A tyrosine on one of the target's helices lay in the middle of this binding site, with a tryptophan toward one end and an isoleucine and a phenylalanine toward the other. The target was a DUF1353 domain-containing protein, and its partner was a minibinder of 63 residues. All structures and binding outcomes here were computed, and none was measured.

Target sequence: MGKFNGKISAEFTPPKTWELERVLSFQTDDLTADEIKCLKIIGANIVETGRITCKKGMKTDLASVPRIVWNIIAPWDVARAAVIHDHLYATLRNYYNKIVRKMHHGRKSEYKLIWEKARALSDKVFLLGMDASEPSISGWKKKSAYYSVRIFGRWPASSKE

Starting binder: QPFDFDLDNDDGSSAEQNALIAEPPQEAFSALMDVLLRRIRAGGDPDEEFRKFRRIAERILAQ

Backbone model:
Amino acid sequence: MGKFNGKISAEFTPPKTWELERVLSFQTDDLTADEIKCLKIIGANIVETGRITCKKGMKTDLASVPRIVWNIIAPWDVARAAVIHDHLYATLRNYYNKIVRKMHHGRKSEYKLIWEKARALSDKVFLLGMDASEPSISGWKKKSAYYSVRIFGRWPASSKE
Amino acid sequence: QPFDFDLDNDDGSSAEQNALIAEPPQEAFSALMDVLLRRIRAGGDPDEEFRKFRRIAERILAQ
Repeated sequence: MGKFNGKISAEFTPPKTWELERVLSFQTDDLTADEIKCLKIIGANIVETGRITCKKGMKTDLASVPRIVWNIIAPWDVARAAVIHDHLYATLRNYYNKIVRKMHHGRKSEYKLIWEKARALSDKVFLLGMDASEPSISGWKKKSAYYSVRIFGRWPASSKE
Repeated sequence: QPFDFDLDNDDGSSAEQNALIAEPPQEAFSALMDVLLRRIRAGGDPDEEFRKFRRIAERILAQ
């Protein structure tokens, strides 16, 4: 069962930037120690208890969630899960650009496999966050959004800056 | 002609579905989502329509 630390508080700067005015964290018991380790490897702000933390001052544009999702779920219903997901995708993107792109050909596939596993875990966290959202999100909406990030997510998780 | 997964309602697999999943995954999934939304807006049962959607989405993801 997952749990957020509270309501989200963020300042919007047009055209698309949100900045957290207080910490946002998500606690989940549905990640194994090996899964948590995998997320730590890509630089996620996660501790051994399964708490993922977005610091005060973190900026996000929620680009890790495809636009098609906003056709089925109101942004305010999924905002906290989306912010956690965007943090994880920012770390995936940083890992891809600093490690995977720079690795010698013979070792690139090993590091890309770690990245792909961590991306799948980040998308699992998105679904777990939607499960913990208030008000509750209908099952078909949550699962459709989950498939959306699975299918569209490679680009925002690996794009150059 | 837009894709419509109800055309092959009995097994969920067809020449149209096979042509769809041959497209780049993002385009295939966008078309699939449009069908899901259209059918729910037309009064379809969301759980039933999602079941059809999921079968095809899994094929796209498996590629």

The starting binder met the target with its second and third helices. From helix 2, Gln26 and Phe29 lay against target Phe152, with Phe29 also reaching Tyr147, Ser148 and Ile151. Binder Met33 touched target Ile68, Ile72 and Ser144, while binder Leu36, Leu37 and Ile40 gathered around target Trp140. Helix 3 approached that tryptophan with Pro46 and Phe50, then ran past target Tyr147, lining it with Arg54, Ala57, Glu58 and Leu61.

The first candidate combined L36Y and L37K in helix 2, and its predicted binding was weaker than that of the starting design. Both leucines had rested against target Trp140, and Leu37 had also touched Ile72. The mutant could not be placed reliably on the target, so its contacts were unknown. A bulky ring and a charge may have been hard to accommodate in this nonpolar patch, but neither mutation could be blamed alone, and both were dropped.

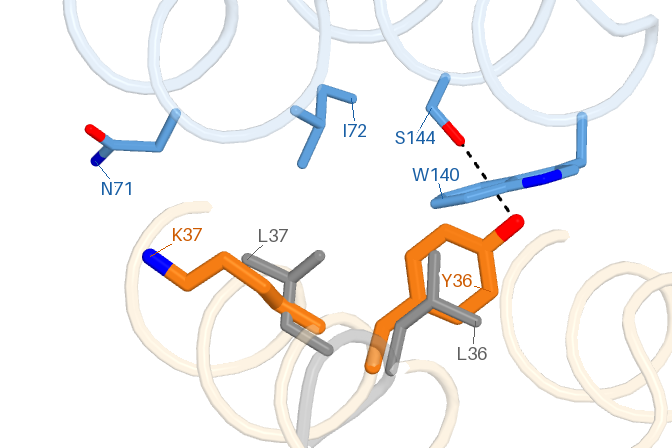
L36Y and L37K near target Asn71, Ile72, Trp140 and Ser144, with old side chains in gray, new ones in orange and target residues in blue. Throughout, dashed lines are the polar contacts of just the one model drawn; the text follows the consensus of the predictions, so the two can differ.

In this binder, L36I was predicted to reduce binding. Leu36 had touched target Trp140, whereas the isoleucine version gave no trustworthy bound arrangement. Isoleucine is about as hydrophobic as leucine but branches closer to the backbone, so shape or helix preference may have mattered. The starting design remained the best so far.

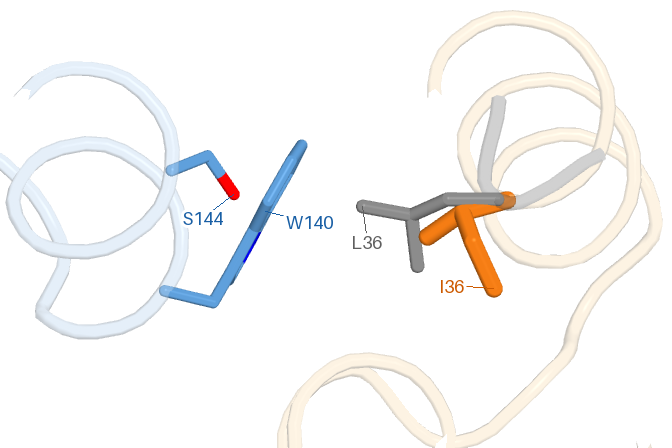
L36I beside target Trp140 and Ser144.

What E23G did to modelled binding was improve it. Position 23, in binder helix 1, made no lasting contact with the target as either glutamate or glycine. Elsewhere, binder Phe29 picked up target Ile68, while Phe50 and Phe53 lost touch with target Ser144. These shifts did not clearly explain the gain. E23G was carried forward.

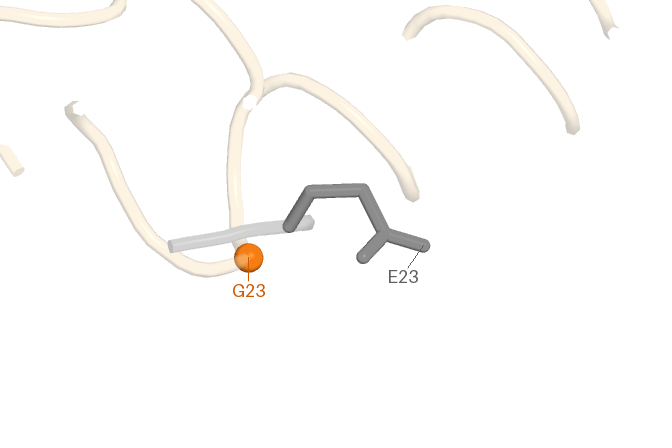
E23G, with no target residue near enough to be drawn.

The computed verdict on R54Y was greatly reduced binding. In helix 3, the new tyrosine leaned on target Tyr147 as the arginine had. Binder Leu61 gained contact with Tyr147, but Phe50 lost it, and Phe29 came away from target Ile68. A rigid ring here may have disturbed how its neighbors fitted around the target tyrosine. The mutation was discarded.

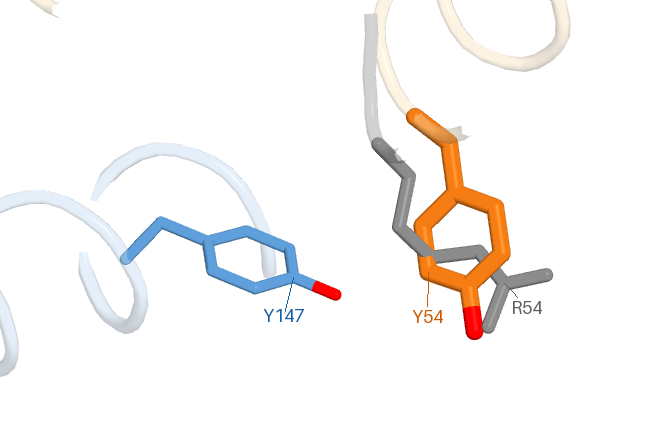
R54Y next to target Tyr147.

As I read the prediction, F50Y was a loss for binding. Phe50, in helix 3, had spanned target Trp140, Lys143 and Tyr147. Tyrosine kept Trp140 and Lys143 but let go of Tyr147, while binder Phe53 regained target Ser144. Since the mutation added only a hydroxyl, the spot seemed to prefer a ring with a nonpolar tip. Phenylalanine stayed.

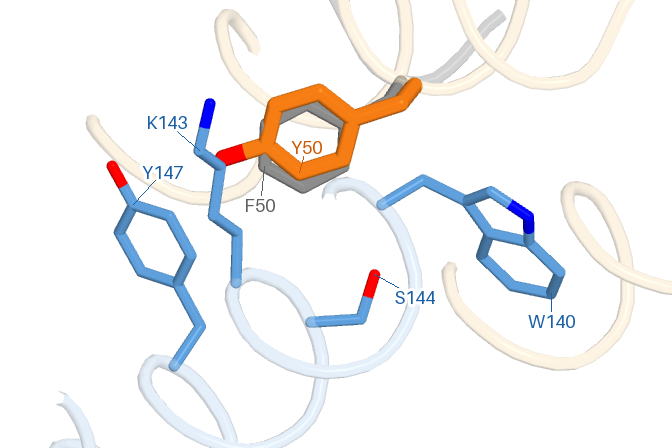
F50Y among target Trp140, Lys143, Ser144 and Tyr147.

Basically, F29N left predicted binding where it was. This helix 2 phenylalanine had touched target Ile68, Tyr147, Ser148, Ile151 and Phe152. The smaller asparagine reached only Ser148 and Ile151, but it formed a hydrogen bond to the serine. Meanwhile binder Phe53 settled against target Ser144 and Tyr147, Leu61 gained Tyr147, and Phe50 lost Trp140. The new bond and the rearranged neighbors may have offset the missing ring. With no advantage, the mutation was not kept.

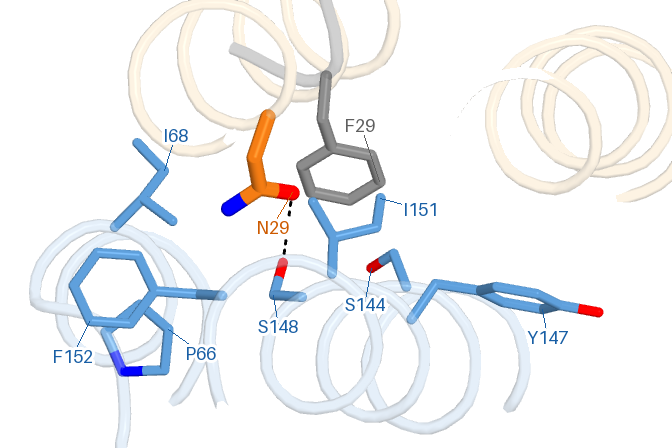
F29N with nearby target residues, including Ile68, Tyr147, Ser148, Ile151 and Phe152.

For L36K, the computed call was weaker binding than the best design so far. Lysine preserved the leucine's contact with target Trp140 and added a hydrogen bond to Ser144, while binder Phe29 lost target Ile68. A new hydrogen bond need not be a net gain: partly withdrawing a charged group from water is costly, and that may have outweighed it here. The lysine was not retained.

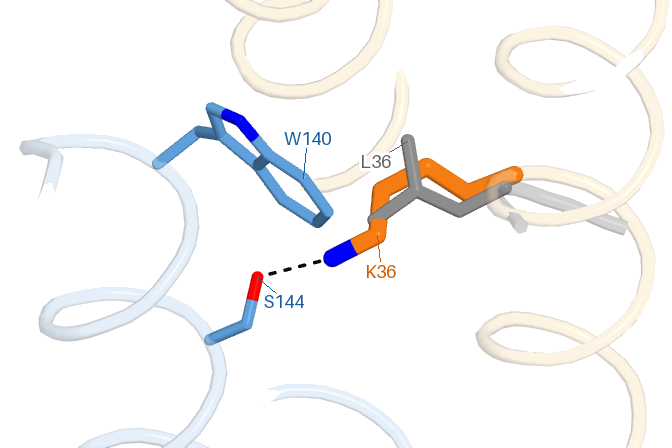
L36K alongside target Trp140 and Ser144.

In this binder, R54E boosted predicted binding. Arginine had simply lain against target Tyr147, whereas glutamate both touched it and hydrogen-bonded to it. Binder Phe50 gained target Ser144 and Leu61 gained Tyr147, although Phe29 lost Ile68. A carboxylate is a good acceptor for a tyrosine hydroxyl, which offered a plausible reason for the gain, and the negative charge may also have suited nearby target Lys143. R54E joined E23G in the best design so far.

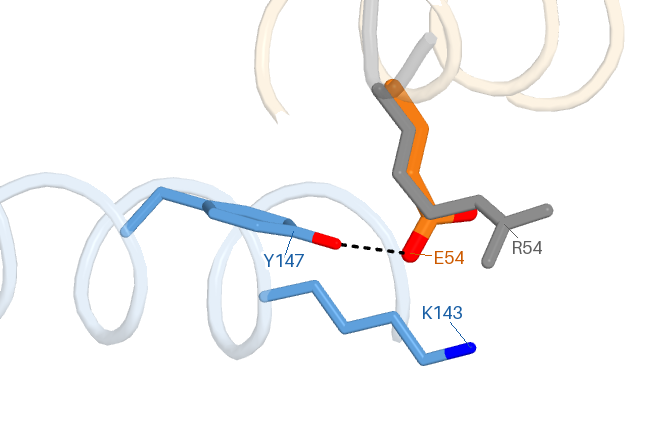
R54E near target Lys143 and Tyr147.

What P24K and L36Q together did to expected binding was improve it. Position 24, in a binder loop, had no persistent target contact before or after. Gln36 stayed against target Trp140, as leucine had, and added a hydrogen bond to Ser144. Contacts also appeared between binder Met33 and target Ile72, Phe53 and Ser144, and Ile60 and Ile151, while binder Leu37 left Trp140 and Phe50 left Ser144.

Glutamine thus made the same contacts as the earlier lysine without carrying a charge, which might explain their different fates. Replacing the loop proline could also have helped the helices settle, however, and neither mutation was tested alone. Both were carried forward.

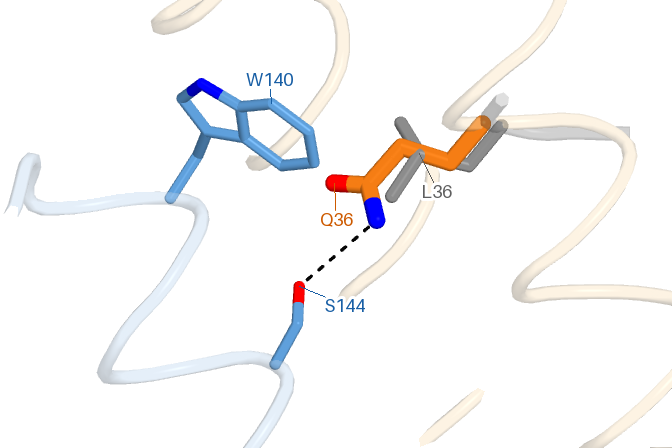
L36Q beside target Trp140 and Ser144.

The verdict on L61Y was a large drop in predicted binding. Near the end of helix 3, Leu61 had nestled against target Tyr147, Arg150 and Ile151. With tyrosine there, no dependable model of the complex emerged. The larger, more polar side chain may not have fitted, though there were no new contacts to check that against. Leucine was kept.

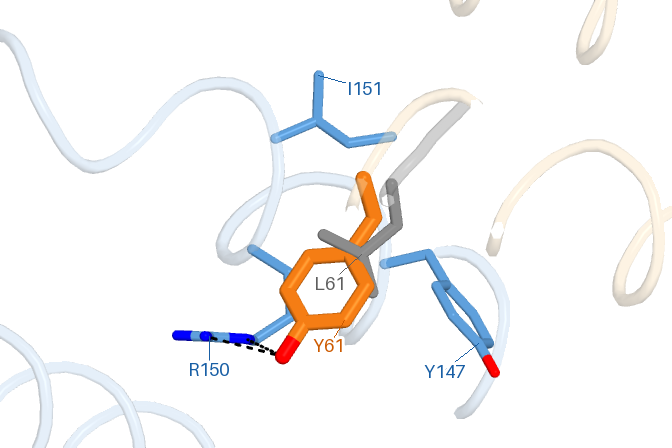
L61Y with target Tyr147, Arg150 and Ile151.

The way I saw it, E58D was a non-event for modelled binding. Aspartate at this helix 3 position maintained both the glutamate's hydrogen bond to target Tyr147 and its contact with that residue. A chain shorter by one carbon apparently still reached. The design retained Glu58.

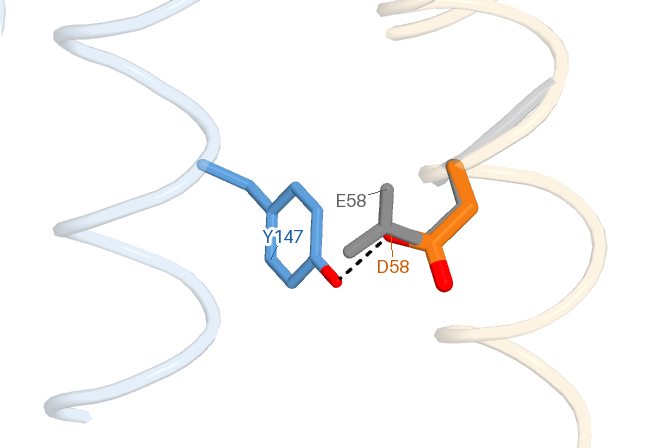
E58D next to target Tyr147.

Basically, I60L pushed predicted binding downward. Both isomers touched target Ile151 from helix 3, and nothing changed elsewhere, so the contacts did not account for the loss. A finer difference in fit was one possibility. Isoleucine stayed.

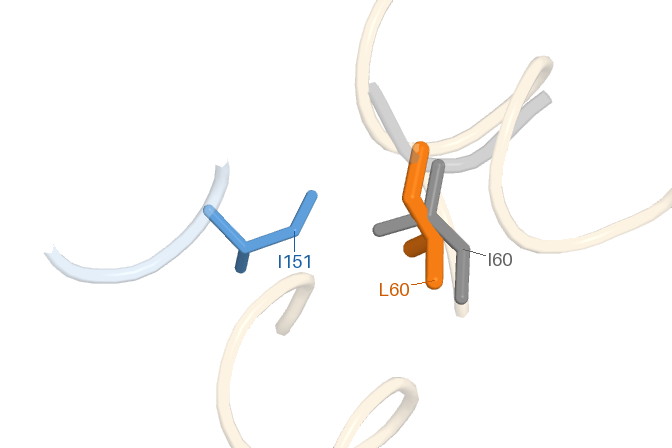
I60L beside target Ile151.

With E54V, binding was computed to weaken relative to the best design so far. Valine still touched target Tyr147 but could not supply the glutamate's hydrogen bond. Arginine, tyrosine and valine had each made contact without that bond, which supported the inference that the bond, perhaps with the negative charge, gave glutamate its advantage. Glu54 was kept.

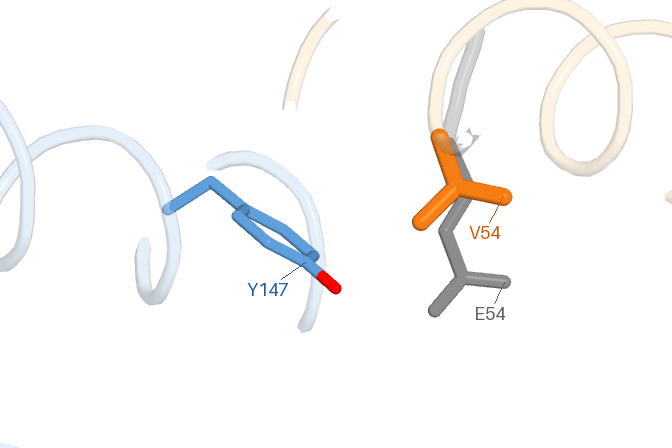
E54V alongside target Tyr147.

In this binder, E58L did not appreciably alter predicted binding. Leucine gave up the hydrogen bond to target Tyr147 while remaining in contact with it. Binder Glu54 and Glu58 had looked alike in their contacts, yet the bond from position 58 appeared dispensable, at least with Glu54 present. The mutation was not adopted.

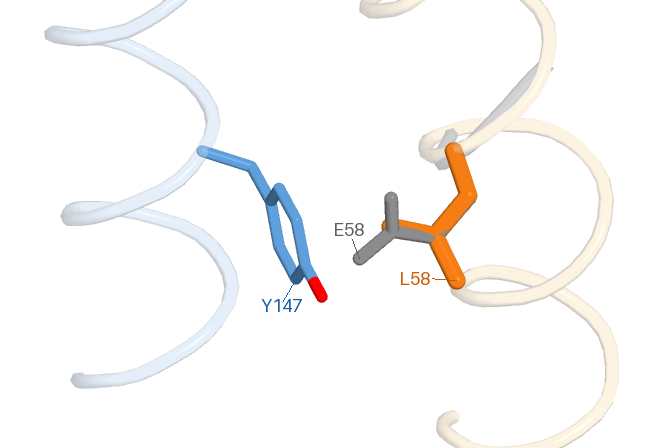
E58L near target Tyr147.

What E58Y did to computed binding was reduce it. The new ring lay against target Tyr147 without the glutamate's hydrogen bond. Because leucine had lost the same bond at no evident cost, the bulk or shape of tyrosine was the likelier cause. This candidate was set aside.

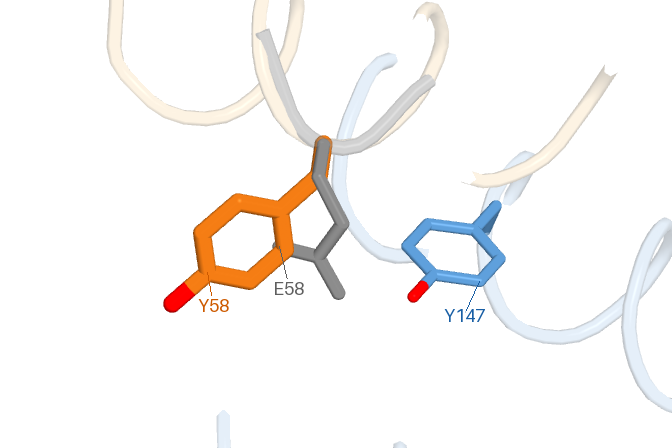
E58Y beside target Tyr147.

The predicted verdict on E58I was essentially unchanged binding. Isoleucine, like leucine, kept the contact with target Tyr147 and lost the hydrogen bond. This suggested that position 58 accepted medium-sized side chains, whether acidic or nonpolar. Glu58 stayed in place.

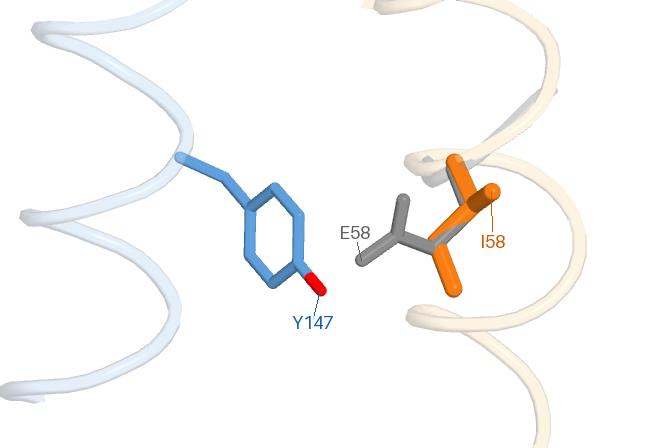
E58I with target Tyr147.

The best design overall carried E23G, P24K, L36Q and R54E. It was predicted to bind far better than the starting design, and its interface was modelled with confidence.

Final binder: QPFDFDLDNDDGSSAEQNALIAGKPQEAFSALMDVQLRRIRAGGDPDEEFRKFERIAERILAQ

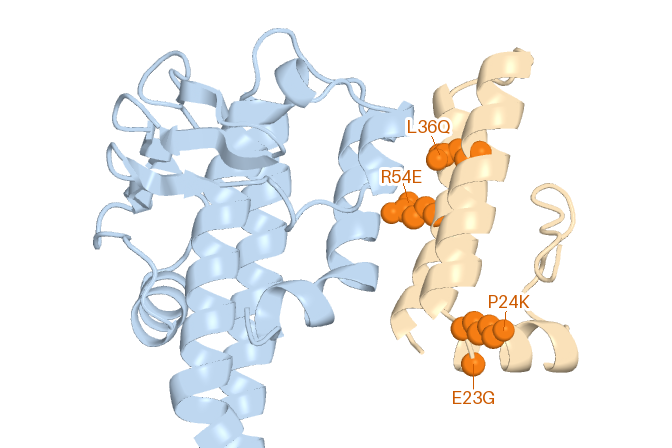
The whole final complex, with the target in pale blue, the binder in pale orange and the side chains that differ from the start as orange spheres.

Taken together, the predictions favored a largely nonpolar binder face along the target helix running from Trp140 to Phe152, with polar groups at selected points. Around target Tyr147, they favored glutamate at binder position 54 as a hydrogen-bond partner, phenylalanine at 50 and leucine at 61, with isoleucine at 60 against target Ile151. Beside target Trp140 and Ser144, they favored a neutral, hydrogen-bonding glutamine at 36, seen only together with Lys24 in the loop. Glycine at 23 was favored without touching the target. Binder Gln26, Met33, Leu37, Ile40, Pro46, Phe53 and Ala57 completed the interface, with Gln26 bonding to the backbone of target Ile151, but their individual preferences went untested.

The predictions left more freedom at binder position 29, where asparagine could stand in for phenylalanine, and at 58, where aspartate, leucine and isoleucine each roughly matched glutamate. They argued against isoleucine or lysine at 36, valine at 54 and leucine at 60. Most consistently, they disfavored new tyrosines around the target's own Tyr147, plainly at binder positions 50 and 58 and strongly at 54 and 61.